# Building an antibody interface around a loop tyrosine

A tyrosine sits on a loop of the *Staphylococcus aureus* anti-sigma-B factor antagonist, offering a ring to pack against and a hydroxyl to hydrogen-bond with. Our starting antibody Fv surrounds it with light-chain loops, while the heavy chain covers neighboring loops and helices.

Target: MNLNIETTTQDKFYEVKVGGELDVYTVPELEEVLTPMRQDGTRDIYVNLENVSYMDSTGLGLFVGTLKALNQNDKELYILGVSDRIGRLFEITGLKDLMHVNEGTEVE

Starting Fv: VH: EVQLVESGGGLVKPGGSLRLSCAASGFYIEVNNMHWVRQTPEKRLEWVATIRASDGTTYFPDSVKGRFTISRDNAKNSLYLQMNSLRAEDTAVYYCARPPLGYSYYGFYDEDVWGQGTTVTVSS VL: DIVMTQTPLSLSVTPGQPASISCKSSQRVLTVSGYEFLNWYLQKPGQSPQLLIYYASTRASGVPDRFSGSGSGTDFTLKISRVEAEDVGVYYCMQFQPRRYTFGGGTKVEIK

Structure prediction before any mutation:
């Protein structure tokens, strides 16, 4: 039920590792973490989903909102560690055309 | 345009079975949790089934657990409710519903979507 | 076993006057990061239910600002500041936990 969220601040980007299930019950917790990062205008955000076992449209909506906020400050959102199942959600909704999914797998 | 259309309701005897269908358009059921909710003749609303997005995990209240199953066909963008061992108390209008707070082809949405309902009457 | 109790069961309101509906739960509604997992629905005559308020106090898109929700824990209130003819119908609260959704018994709102 609970999300495991680990954050790291690097010189040029935030790294956010997420574990668990990402749905209407857990998105509020991740949104609380991402909101200050996406609003401060200083860094790209890398969200690692390798330990996310389930995601639905509520999770997709959070990432779109985060992307839009980042783009207002010329920053980008990168989604890493996307499994085939979760990647299919990005494909079906057309979001692979709008954000970086499994691109820049080297976070250095 | 987002739409849900239920079908398959009817009159059935106690102990019988019935299969309800829900055709979705304007969004993909695969990326959404989907629910069945029924409304009794007394106008009470009761949740009866959930199927989670992609992994297909299902949930039921005790009142129907073991008797009802929920499934989907992503290729047909359709949701189903199989009802077995029906009882008089299962008489209701059955709605399928998409919950609020998600993302669709048309962007973020905070509204839910309900079909028009299909009536199930369990009577001797 | 969470029970949602609405009062009153029915309400007859002069157009333009306020209305208030109470929803009480038998145990605390799920709260995550300050969000109360309680929604309000309106079912207008001859229609399916539709969402009005989510997370106890946030209006869904397209819902007029005369509707407001408040409350936390076990006590929740829906207010209509100025009732209009289009507001008639049955109002339901609903709590939602993983694997369990529970509606209140409904409150019928009529114009007198």

All structures and outcomes here are computed from models of the interface, not measured. Numbering runs sequentially along each chain. Each design adds swaps to the baseline, the best design so far.

## The hydrophobic patch and the Y25 loop

The first design is heavy-chain V31→Y + light-chain P98→V. The valine nestles among target S57, L89, I92 and T93, and the proline rests on target M1 and Y25. This binder is predicted to bind far more weakly than the baseline. The tyrosine hydrogen-bonds to target R88 but stops packing against S57 and T93, and the new valine only grazes Y25. Either loss of fit could be responsible.

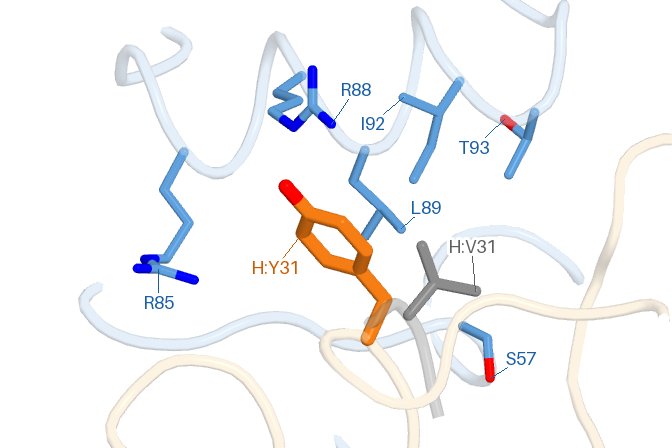
Heavy-chain V31→Y, old side chain gray and new orange, with target residues including S57, R88 and I92 in blue. Each close-up shows one of several predicted models, with close polar atoms joined by dashes; the text counts only contacts that most of the models share.

In light-chain V32→S + S33→A, the original valine skims target Y25 and P28, while the original serine touches P28 and hydrogen-bonds to target E32. The swaps leave predicted binding about the same. The new serine makes only glancing contact, and alanine keeps P28 without the E32 bond, suggesting that bond is dispensable.

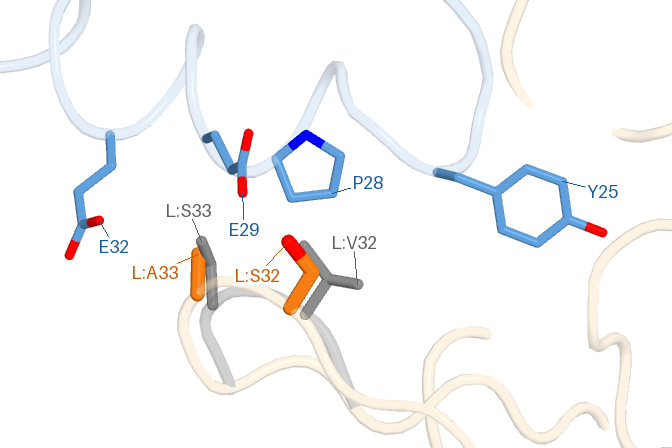
Light-chain V32→S + S33→A beside target Y25, P28, E29 and E32.

## Around target E21 and Y54

Heavy-chain R52→Y + S54→M replaces an arginine that forms a salt bridge with target E21 and lies against Y54, and a serine touching target R85 and L89. The predicted hold is far looser. The model cannot place this binder reliably, so losing the charge pair is only a plausible cause.

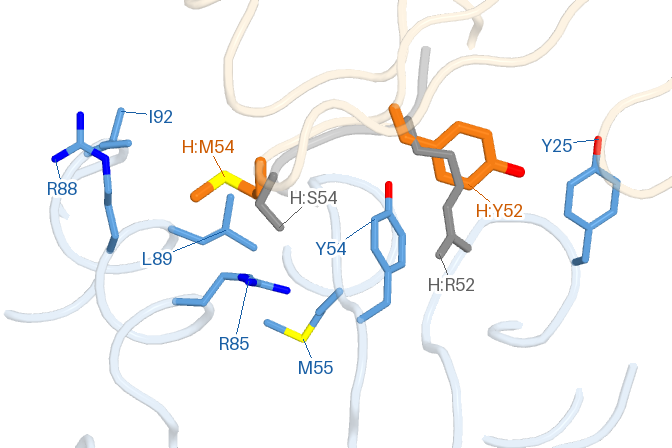
Heavy-chain R52→Y + S54→M with target Y54, R85 and L89.

Heavy-chain R52→M + light-chain P98→Y changes the same arginine and the proline on target M1 and Y25. This variant is expected to associate far less readily. Again there is no trustworthy structure to read, though methionine cannot supply arginine's charge.

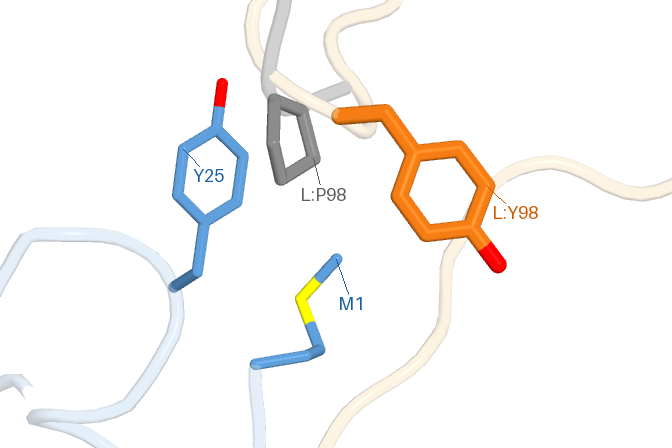
Light-chain P98→Y with target M1 and Y25.

## The light-chain cradle

Next comes heavy-chain E30→L + light-chain V32→Y. The glutamate lies against target R88 and I92, and the valine brushes Y25 and P28. This binder is predicted to bind about as strongly as the baseline. Leucine keeps I92, while tyrosine reaches the target's N-terminus and hydrogen-bonds to E29 and the L3 backbone. Light-chain S33 loses its contacts with target P28 and E32, which may offset those gains.

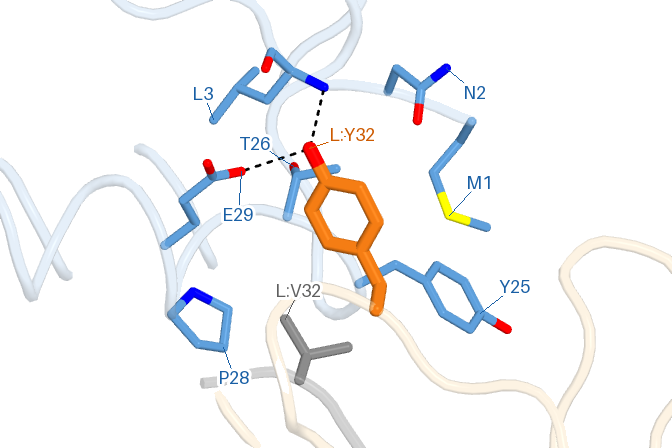
Light-chain V32→Y among target M1, N2, L3, T26 and E29.

Light-chain F96→Y + Q97→T alters neighbors of target Y25: phenylalanine packs against it, and glutamine's backbone hydrogen-bonds to it. The change impairs predicted binding. Both contacts survive, but light-chain S33 and F37 lose some of theirs. Similar losses were harmless in the previous design, so the contacts leave this result unexplained.

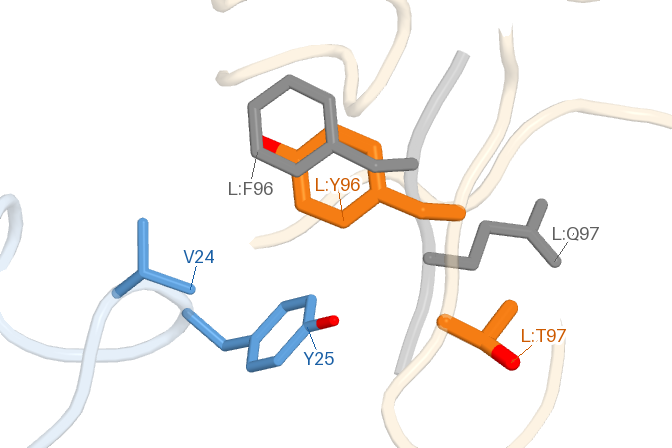
Light-chain F96→Y + Q97→T beside target V24 and Y25.

Light-chain V32→S + F96→H, still on the starting Fv, replaces the valine skimming target Y25 and P28 and the phenylalanine against Y25. The predicted hold is tighter, and this becomes the baseline. Serine hydrogen-bonds to the Y25 backbone, while histidine both packs against Y25 and hydrogen-bonds to it. Compact polar partners may suit this tyrosine, although neither swap is tested alone.

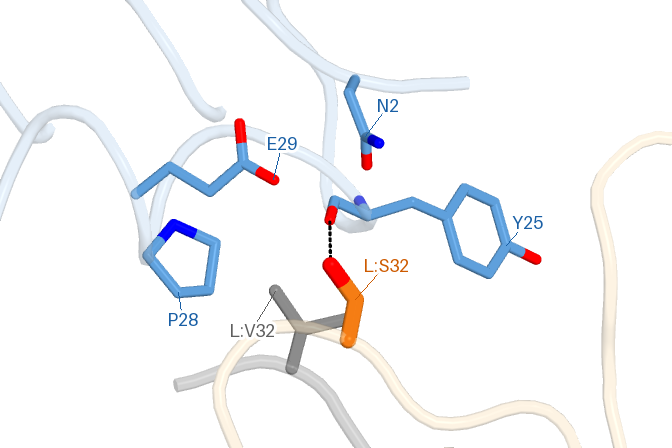
Light-chain V32→S near target N2, Y25, P28 and E29.

Light-chain Y35→I + H96→M exchanges a tyrosine resting on target P28 and the new histidine at Y25. The variant is expected to associate about as readily as the baseline, which stays. Isoleucine still covers P28, and methionine meets Y25 with packing and a backbone hydrogen bond. Light-chain S32 loses its bond to Y25, so other contacts can apparently compensate.

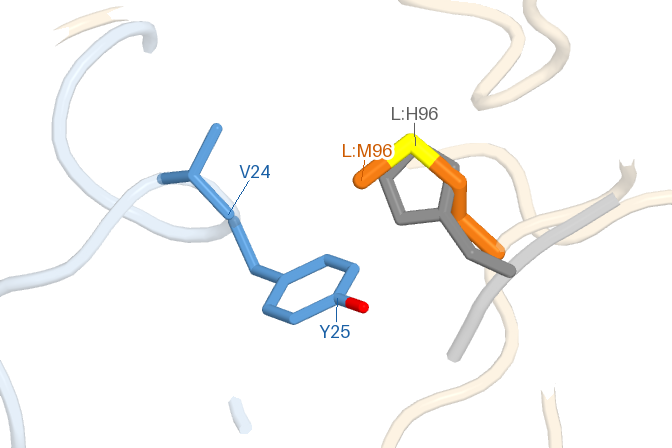
Light-chain H96→M beside target V24 and Y25.

## The stretch from target Y54 to T58

In heavy-chain A53→G + light-chain Q97→S, the old residues hydrogen-bond through their backbones to target Y54 and Y25 respectively, and alanine also touches target D56. Predicted binding is about as strong as before, and the baseline stands. The D56 contact goes but the bonds persist, probably because they need no particular side chain.

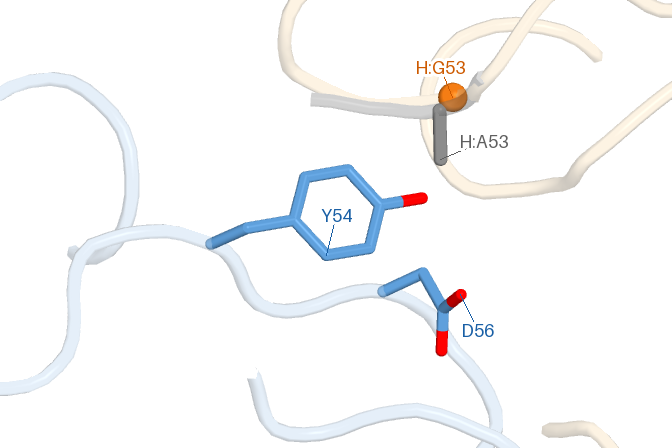
Heavy-chain A53→G beside target Y54 and D56.

Heavy-chain A53→G + L101→V changes that alanine again, along with a leucine lying on target V24. Together they impair predicted binding. Glycine keeps its Y54 bond, while valine leaves V24, touches target S57 and makes a backbone bond to T58. Heavy-chain Y103 also loses target V64 and L95. Since the glycine was tolerated before, the shorter, branched valine is the likelier cause.

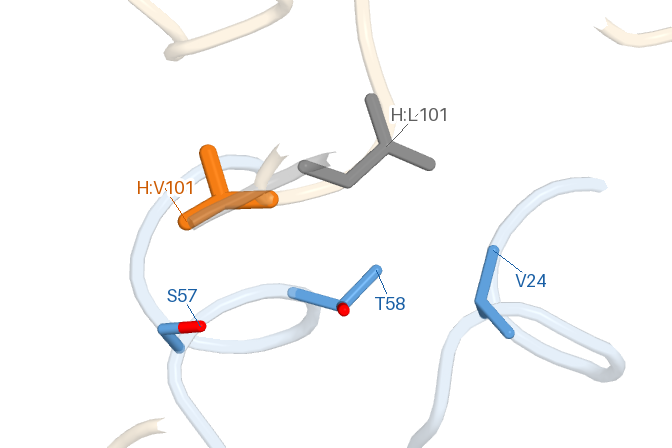
Heavy-chain L101→V with target V24, S57 and T58.

## Across both halves of the interface

Heavy-chain S104→G + light-chain L30→F replaces a serine with no lasting target contact and a leucine against target Y25. The modelled hold tightens, and both swaps join the baseline. Phenylalanine stays on Y25, and light-chain Y101 now hydrogen-bonds to that residue. Glycine makes no steady contact, but heavy-chain Y28 and L101 gain bonds to target I92 and T58. Ring-on-ring packing, a more flexible heavy-chain loop, or both may help.

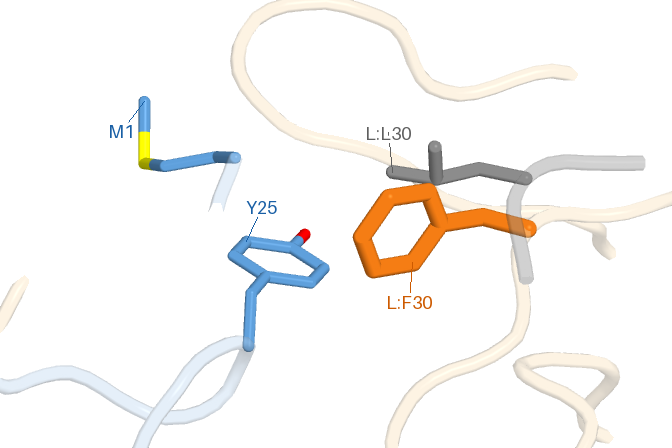
Light-chain L30→F beside target M1 and Y25.

Heavy-chain R52→M + light-chain Y35→V changes the arginine on target E21 and Y54 and the tyrosine on target P28. This variant is expected to associate far less readily. Methionine retains Y54 and valine retains P28, but the salt bridge disappears and heavy-chain V31 loses contacts with target S57. With isoleucine tolerated at light-chain 35, the missing charge is the leading suspect.

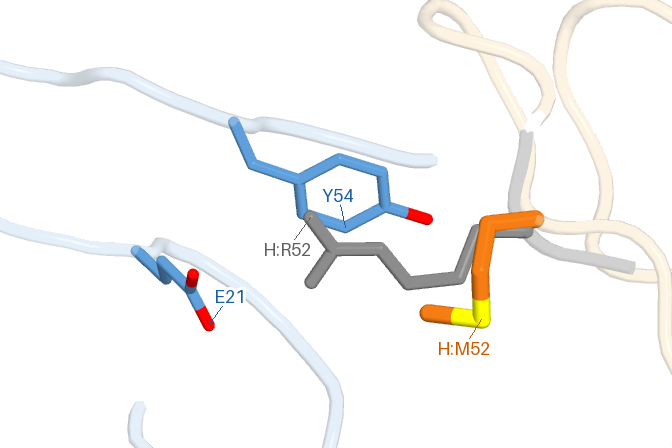
Heavy-chain R52→M with target E21 and Y54.

Heavy-chain Y28→N + light-chain Y101→L removes a pair of tyrosines. The first lies on target I92 and T93 and bonds to the I92 backbone, and the second bonds to target Y25. This binder is predicted to bind about as strongly, so the baseline remains. Asparagine hardly reaches I92 and leucine has no stable contact, suggesting that these tyrosines contribute little or that new bonds elsewhere compensate.

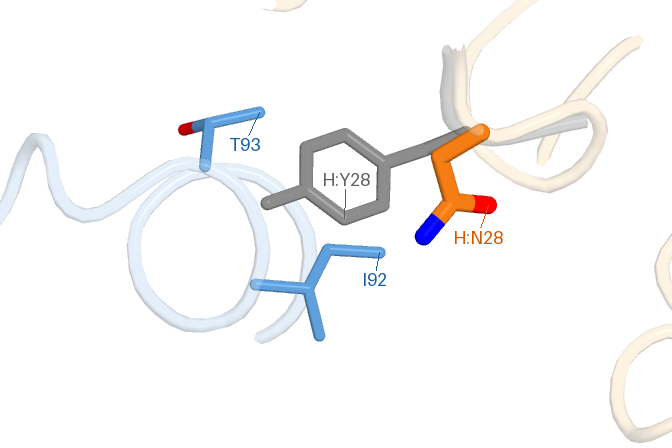
Heavy-chain Y28→N near target I92 and T93.

## Target Y25 and the adjoining helix

Light-chain S32→V + H96→F restores the starting residues in place of the serine and histidine that hydrogen-bond to target Y25. The change greatly impairs predicted binding. Valine rests on target P28 and E29 without serine's bond, while phenylalanine keeps the Y25 packing and bonds through its backbone. This supports the idea that the smaller, polar pair fits better here.

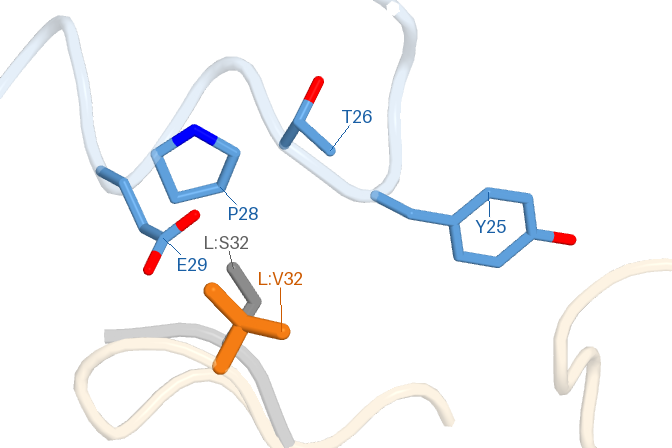
Light-chain S32→V beside target Y25, T26, P28 and E29.

Heavy-chain N33→P + light-chain S33→A replaces an asparagine hydrogen-bonded to target Y54 and a serine that touches target P28 and bonds to E32. The predicted hold is tighter, and both swaps are kept. Proline settles against target D56, and alanine against P28 and E32. The alanine appeared earlier in a neutral design, so proline may be helping by stiffening its loop, but the backgrounds differ.

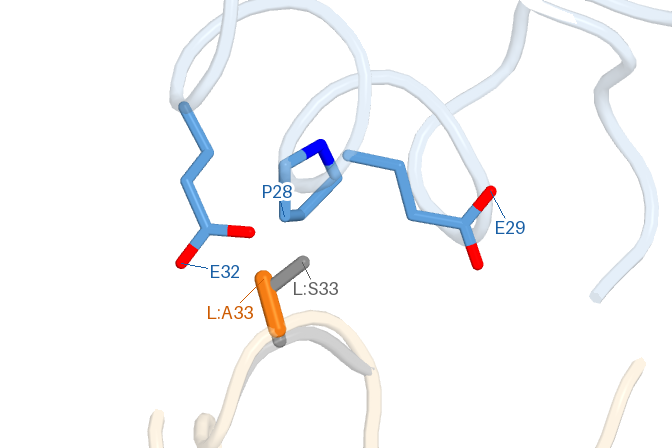
Light-chain S33→A beside target P28, E29 and E32.

## The whole interface

The best design carries heavy-chain N33→P + S104→G and light-chain L30→F + V32→S + S33→A + F96→H. It is predicted to bind far better than the start, with a confidently modelled interface.

Final Fv: VH: EVQLVESGGGLVKPGGSLRLSCAASGFYIEVNPMHWVRQTPEKRLEWVATIRASDGTTYFPDSVKGRFTISRDNAKNSLYLQMNSLRAEDTAVYYCARPPLGYGYYGFYDEDVWGQGTTVTVSS VL: DIVMTQTPLSLSVTPGQPASISCKSSQRVFTSAGYEFLNWYLQKPGQSPQLLIYYASTRASGVPDRFSGSGSGTDFTLKISRVEAEDVGVYYCMQHQPRRYTFGGGTKVEIK

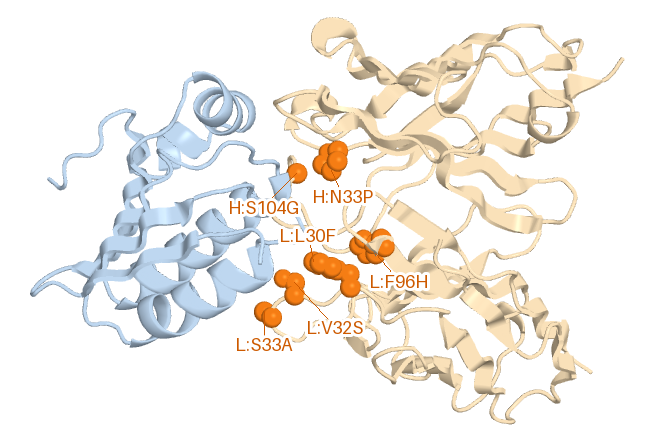
The final complex, target pale blue and binder pale orange, with side chains that differ from the start as orange spheres.

The predictions favor surrounding target Y25 with both packing and hydrogen bonds: an aromatic ring at light-chain 30, a small polar residue at 32 and histidine at 96, where methionine also appears tolerable. They favor arginine at heavy-chain 52, facing target E21. Every design without it fares far worse, though each carries another swap too.

Elsewhere, they favor compact valine at heavy-chain 31 against target L89, I92 and T93, and leucine at heavy-chain 101 on target V24. Heavy-chain P33 and light-chain A33 help as a pair. Heavy-chain Y103 spans target L60, V64 and L95, but is never swapped.

The changes to avoid, on these predictions, are removing the charge at heavy-chain 52 and pairing valine with phenylalanine at light-chain 32 and 96. Enlarging heavy-chain V31, shortening heavy-chain L101 and replacing light-chain P98 also look risky.